The target is an acyl carrier protein from flowering plants (Mesangiospermae), possibly one domain of it. The site is a helical surface and its neighbouring loops, where acidic side chains lie beside hydrophobic ones.

Target sequence: MAMAAARRALLSHLRVPVLARPAAAAGSVPAARLLSSATEEGSKGSFLDKGEVADRIVSVVKNFQKVEPSKVTPNAHFQKDLGLDSLDTVEIVMAFEEEFGFEIPDNEAEKIDSIKTAVDFVASHPQAK

Starting binder, a 63-residue minibinder: SEKLRKELIAKIESKLPLVSGPDAEIIKKYSNELKAGKLSPKQLLRAFYANGLDDFIKLLRQQ

Predicted complex (target, then binder):
């Protein structure tokens, strides 16, 4: 897994696949894990840029059918601010898994209740693509 | 958390009487597993989608 991502990232100074996926549903090649790999992303593999993560999470949330896009702010709480119920909260976490290409453990998924929490979790997770 | 789990259980039970036939039995099965702690909320929704219960999921989102 990591090796394939690294090679695609190398090609991505010709980078295409990460954001070429239409529905954004597919995660993308993590921009962070690119070229030679190894150099700039720290020691534990490659982490996505937090700003990129925030933009992608906001896009996923704005495209959620029940959400009013103008209410999606960086600290918006899914239930309190966006009016999402318990079901919607679970589904939106599942959408994050598809966007970033990794599974979120169930115990962690239950803690993701806001844009900020989602961004912090995904940005700290080196397998996110 | 437990609050999210309990809330989801309550929503399912409130809408279950509107469903009949085999779908109702499938929903009861997974609802009971959720109550027993054998499934997480995420696993339950995946099971609902895998069993073609998309319309029931939409019903859950309405009140």
């Amino acid at each position: 897994m990591a090796m394939a991502a690294a090679r695609r990232a190398l090609l991505s100074h010709l980078r295409v696949p990460v954001l070429a996926r239409p529905a954004a549903a597919a995660g993308s090649v993590p921009a962070a894990r690119l070229l030679s790999s190894a150099t700039e992303e720290g020691s534990k593999g490659s982490f996505l840029d937090k700003g990129e993560v925030a933009d992608r999470i906001v896009s996923v949330v704005k495209n959620f059918q029940k959400v009013e896009p103008s209410k999606v702010t960086p600290n918006a709480h899914f239930q309190k601010d966006l009016g999402l119920d318990s079901l919607d909260t679970v589904e939106i976490v599942m959408a994050f898994e598809e966007e970033f290409g990794f599974e979120i453990p169930d115990n962690e998924a239950e803690k993701i209740d806001s844009i900020k929490t989602a961004v912090d979790f995904v940005a700290s997770h080196p397998q996110a693509k | 958390s437990e609050k999210l789990r309990k809330e989801l259980i309550a929503k399912i039970e409130s809408k279950l009487p509107l469903v009949s036939g085999p779908d109702a039995e499938i929903i009861k099965k997974y609802s009971n597993e959720l109550k027993a702690g054998k499934l997480s909320p995420k696993q339950l929704l995946r099971a609902f989608y895998a069993n073609g219960l998309d319309d029931f999921i939409k019903l859950l989102r309405q009140q």

The starting binder uses helices 1, 3 and 4 to meet the target's stretch from D85 to E110. Every swap below is made in the binder. All structures and outcomes here are model predictions, plausible but unchecked by experiment.

R5 in binder helix 1 forms a salt bridge with target E110. Would R5L be expected to raise or lower binding relative to the starting design?

Prediction: Neither; binding likely stays about the same. L5 finds no lasting partner, which suggests the salt bridge contributes little. The starting design remains the reference.

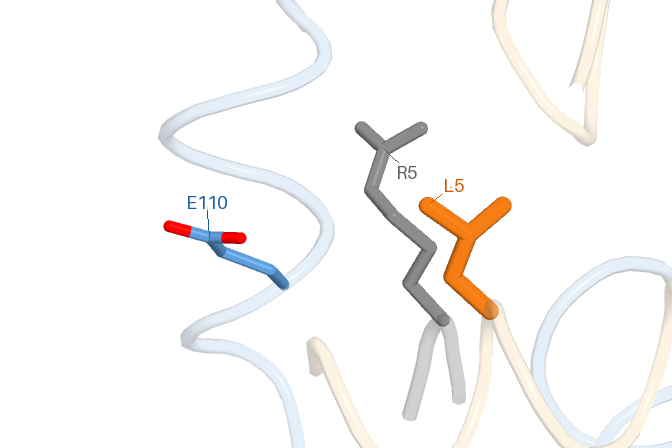
R5L beside target E110, with the old side chain gray, the new one orange and the target blue. Each close-up shows one of several predicted models, with close polar atoms joined by dashes; the text counts only contacts that most of the models share.

L4 in binder helix 1 rests against target S86, while R61 in helix 4 lies on target L87 and pairs with E91. Does combining L4A and R61M do anything to binding?

Prediction: Yes, it strengthens it, and both swaps are kept. A4 only grazes target S86. M61 gives up the salt bridge but nestles against target F64, L87, D88 and E91, with a backbone hydrogen bond to K66. A flexible, nonpolar side chain may suit this spot, though the gain cannot be assigned to either swap alone.

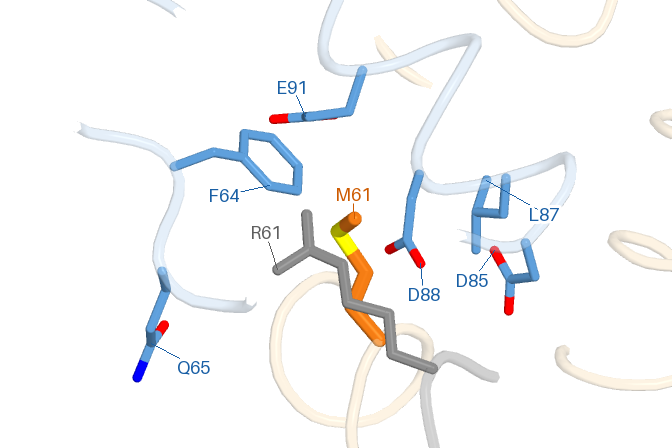
R61M among target F64, L87, D88 and E91.

In binder helix 3, P41 brushes target V90. K42 lies across target V90 and M94, forms salt bridges with E97 and D106, and hydrogen-bonds to the I104 backbone. How does a variant with P41V and K42H bind compared with the best design so far?

Prediction: It binds more weakly and is dropped. V41 sits against target V90. H42 touches target M94 and hydrogen-bonds to E97 and D106, but the salt bridges and backbone bond disappear. Shorter and mostly uncharged, histidine is probably a poor substitute for lysine here, although V41 may also contribute.

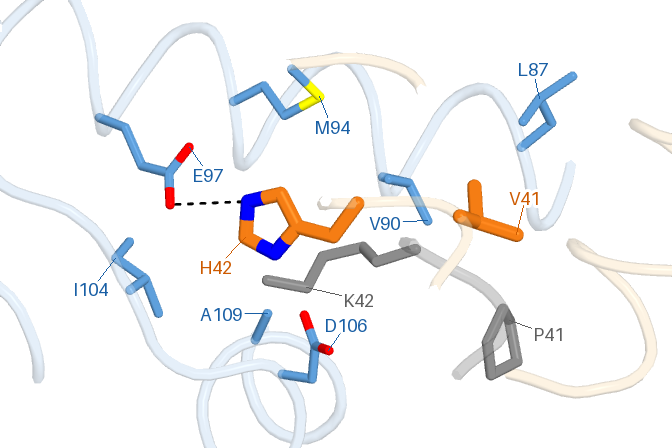
K42H and P41V near target V90, M94, E97 and D106.

Binder P41 lightly touches target V90, and L45, a turn along helix 3, covers target L87, V90 and M94. Would P41W with L45H be expected to raise or lower binding?

Prediction: Lower it sharply, most likely, so neither is kept. The model cannot place this variant reliably, leaving no new contacts to read. Tryptophan may crowd the interface, or polar histidine may sit badly on the hydrophobic patch.

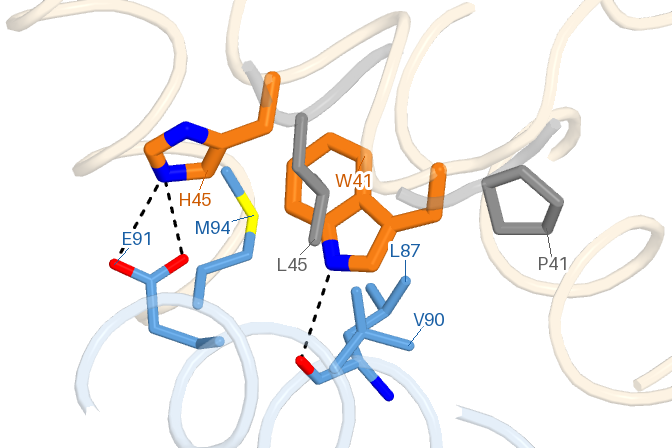
L45H and P41W by target L87, V90, E91 and M94.

K11 in binder helix 1 pairs with target D85 and leans on L87. Binder S14 (helix 1) and K58 (helix 4) have no regular target partners. Do K11R, S14R and K58A together do anything to binding?

Prediction: Yes, they strengthen it, and all three carry forward. R11 keeps lysine's contacts, while R14 and A58 stay clear of the target. Binder E7 no longer sits close to the like-charged target D85. That relief, or arginine's broader charged tip, might help, but the contacts do not settle which swap matters.

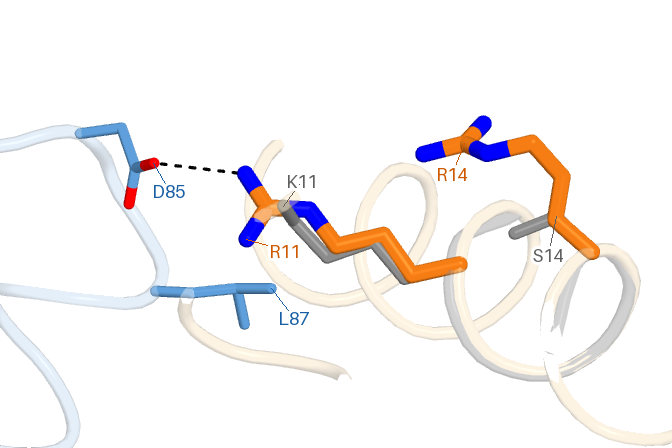
K11R and S14R with target D85 and L87, the old binder overlaid on the new pose.

Binder A4 touches target S86, R11 engages target D85 and L87, and M61 contacts target K66, L87, D88 and E91. How does a variant with A4L, R11K and M61S bind compared with the best design so far?

Prediction: It binds much more weakly and is set aside. The binder shifts position. L4 still meets target S86 and K11 still pairs with D85, but binder K11 and L8 lose target L87, and S61 only skims K66 and L87. Serine may be too small to replace methionine, though the two reversions could share the cost.

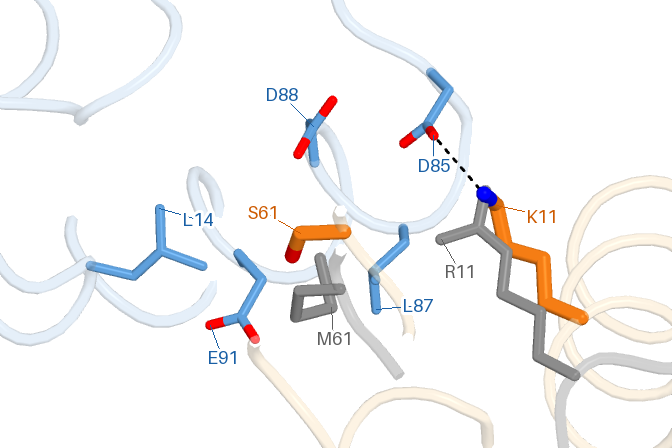
M61S and R11K near target D85, L87, D88 and E91.

E7 in binder helix 1 now lies against target L87, and binder L45 against target E91 and M94. Would E7F with L45K be expected to raise or lower binding?

Prediction: Lower it greatly, most likely; both are discarded. No dependable bound structure emerges. As with histidine earlier, a polar side chain at 45 may be unwelcome beside the target's hydrophobic residues, but the bulky F7 could also be responsible.

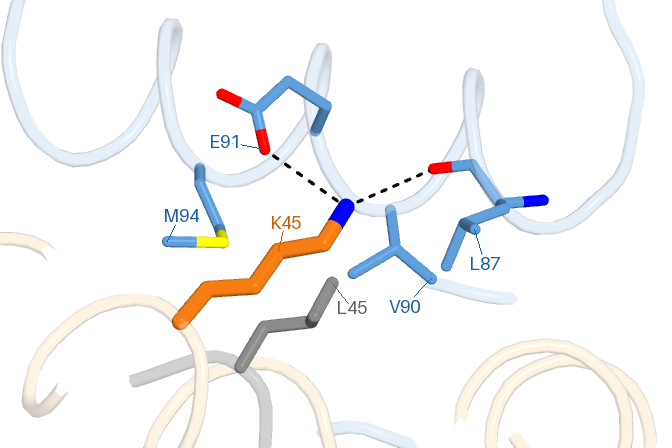
L45K facing target L87, V90, E91 and M94.

Binder A4 sits on target S86, while K42 reaches over target V90 and M94 to E97, D106 and the I104 backbone. Does pairing A4W with K42A do anything to binding?

Prediction: Yes, it weakens it severely, and the pair is rejected. The binder's placement becomes uncertain. Alanine has neither lysine's reach nor its charge, so this fits the earlier K42H result, although tryptophan might also be too large at position 4.

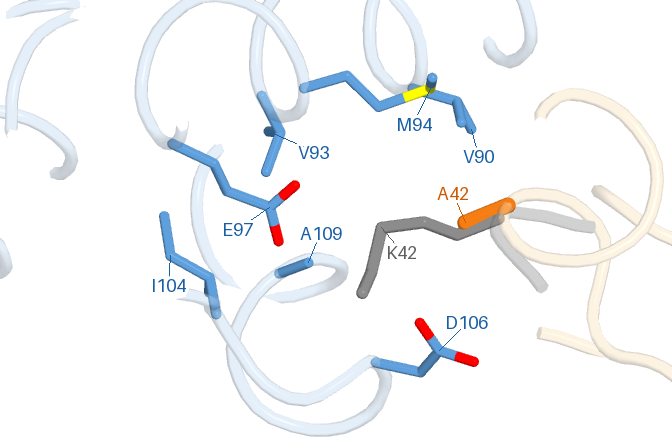
K42A near target V90, M94, E97, I104 and D106.

Y49 in binder helix 3 touches target L10 and M94 and hydrogen-bonds to E91. Binder M61 meets target K66, L87, D88 and E91. How does a variant with Y49F and M61L bind compared with the best design so far?

Prediction: It binds far more weakly and is not kept. F49 still touches target L10 and M94, but has no hydroxyl to offer E91. L61 retains only target E91, and binder L45 loses its contact with that residue. These conservative-looking swaps suggest that the hydroxyl, methionine's unbranched shape, or both are important.

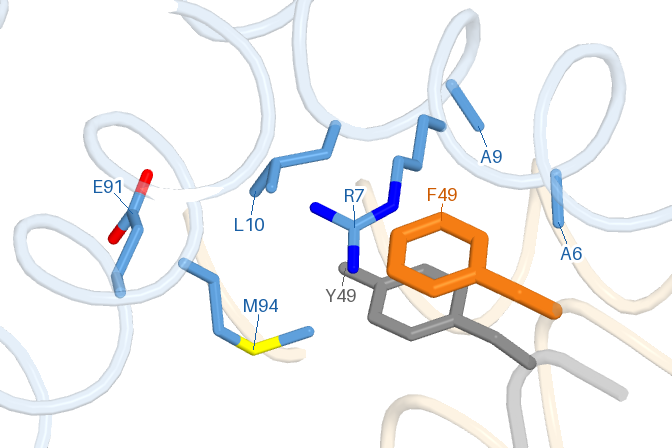
Y49F beside target L10, E91 and M94.

Q43 in binder helix 3 just reaches target D106, while D55 and A58 in helix 4 make no lasting contact. Would Q43N, D55R and A58D together be expected to raise or lower binding?

Prediction: Neither; they would likely leave it about unchanged, and are not adopted. N43 grazes target E103 and D106, D58 grazes target H13, and R55 stays free. These positions seem too peripheral to matter much.

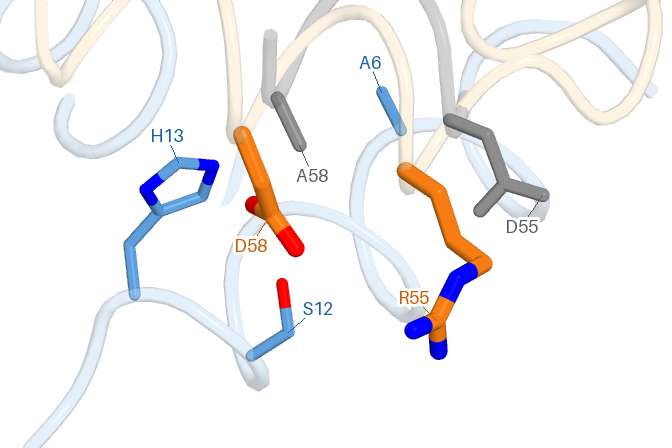
A58D and D55R with target A6, S12 and H13.

R46 in binder helix 3 forms salt bridges with target E97 and E103. Does R46K do anything to binding?

Prediction: Yes, it strengthens it, making this the best design so far. K46 preserves the salt bridges and also lies against target M94. Its slimmer tip may let the hydrocarbon chain settle onto the methionine while the charge still reaches the glutamates.

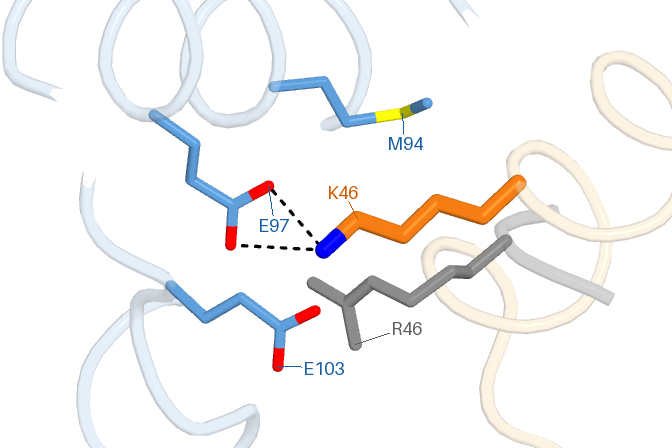
R46K with target M94, E97 and E103.

L8 in binder helix 1 rests on target L87. How does the L8A variant bind compared with the best design so far?

Prediction: It binds about as well, and L8 is retained. A8 still touches target L87, and binder Q63 gains a hydrogen bond to target D85. Leucine's extra bulk appears dispensable here.

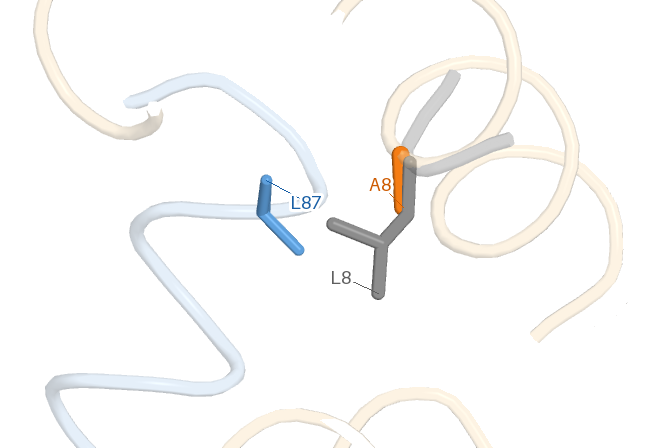
L8A against target L87.

In binder helix 1, K3 is in faint contact with target S86, and K6 has no consistent partner. Would K3A with K6R be expected to raise or lower binding?

Prediction: Neither, most likely, so the best design so far stands. A3 remains in faint contact with target S86 and R6 stays unengaged, as one might expect at the edge of an interface.

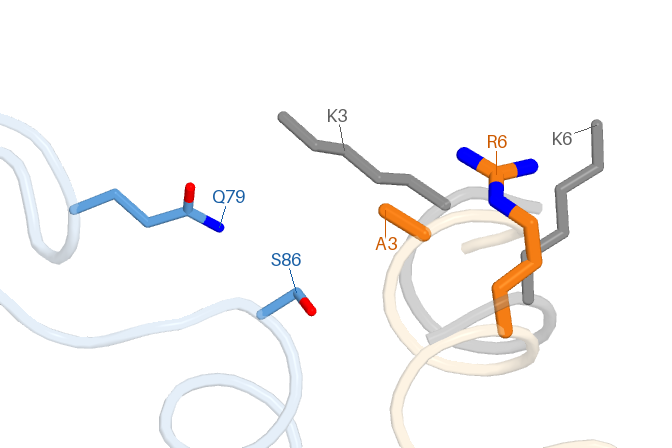
K3A and K6R near target Q79 and S86.

Binder L8 leans on target L87, whereas A47 in helix 3 has no regular contact. Does L8A combined with A47K do anything to binding?

Prediction: Not really, it is about neutral, and neither is kept. A8 again reaches target L87, and K47 finds no partner. Extra positive charge probably does little unless it meets one of the target's acidic groups.

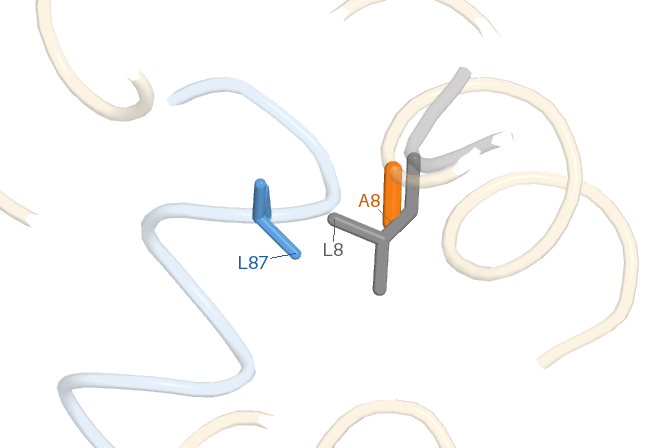
L8A beside target L87.

Binder R11 forms a salt bridge with target D85 and lies along L87. How does the R11Y variant bind compared with the best design so far?

Prediction: It binds much more weakly, so R11 stays. Y11 still touches target L87 but offers D85 only a hydrogen bond. Binder E7 again sits close to that aspartate, and new contacts between binder S1 and target E110 do not compensate. The likely loss is the positive charge, which both lysine and arginine supply.

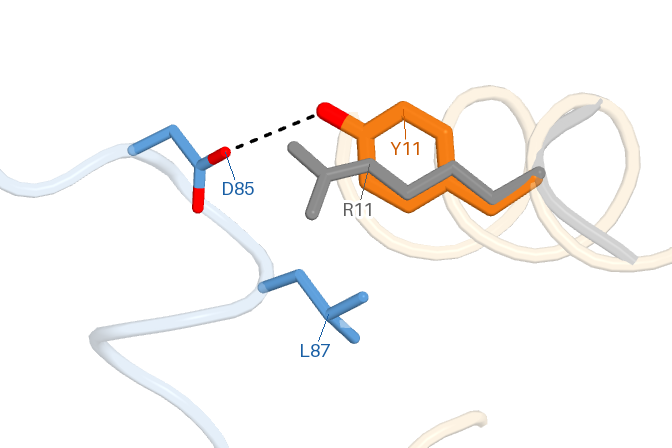
R11Y with target D85 and L87, the old binder overlaid on the new pose.

Binder P41 skims target V90, while Y49 hydrogen-bonds to target E91 and rests on M94. Would P41F with Y49D be expected to raise or lower binding?

Prediction: Lower it substantially, most likely, and both are dropped. The model gives no trustworthy placement. Aspartate would remove the ring and bring a negative charge near target E91, and phenylalanine could crowd position 41. Either might explain the loss.

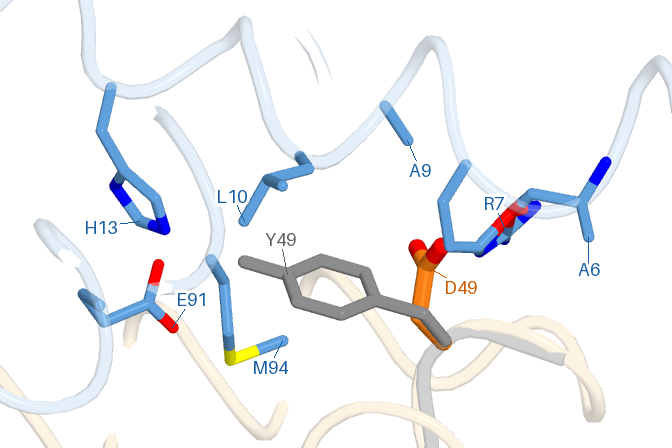
Y49D near target L10, E91 and M94, with the variant overlaid on the earlier design's pose.

The best design overall is the R46K variant, which also carries L4A, K11R, S14R, K58A and R61M. It is predicted to bind far better than the starting design, with a confidently modelled interface.

Final binder: SEKARKELIARIERKLPLVSGPDAEIIKKYSNELKAGKLSPKQLLKAFYANGLDDFIALLMQQ

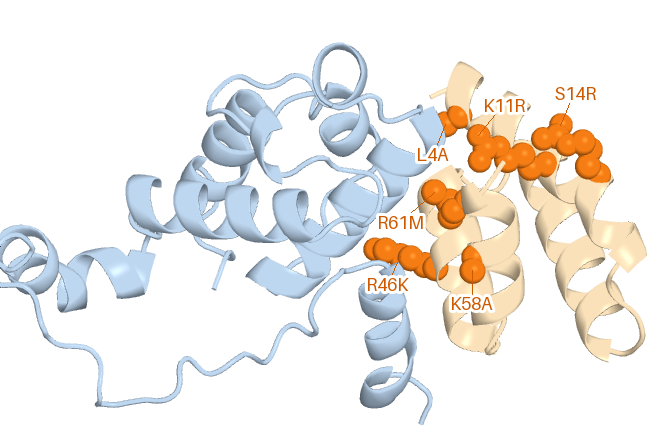
The whole final complex, with the target pale blue, the binder pale orange and the side chains that differ from the start as orange spheres.

For this target, the predictions favor long, positively charged binder side chains that cross hydrophobic surface to reach acidic groups. R11 lies along target L87 to meet D85, K42 passes over target V90 and M94 to E97 and D106, and K46 rests on target M94 while pairing with E97 and E103. Around target L87, E91 and M94, they favor nonpolar leucine at binder position 45, tyrosine with its ring and hydroxyl at 49, and flexible methionine at 61. Alanine suffices at binder positions 4 and 8, and the swaps tried at 3, 5, 6, 43, 47 and 55 make little predicted difference.

The clearest thing to avoid is trading the positive charge at binder position 11 for a neutral ring. The predictions also argue against removing the charge at 42, putting polar groups at 45, losing the hydroxyl at 49, using serine or leucine at 61, and adding large aromatics at 4, 7 or 41. These cautions are less certain, because each comes from variants that combine swaps.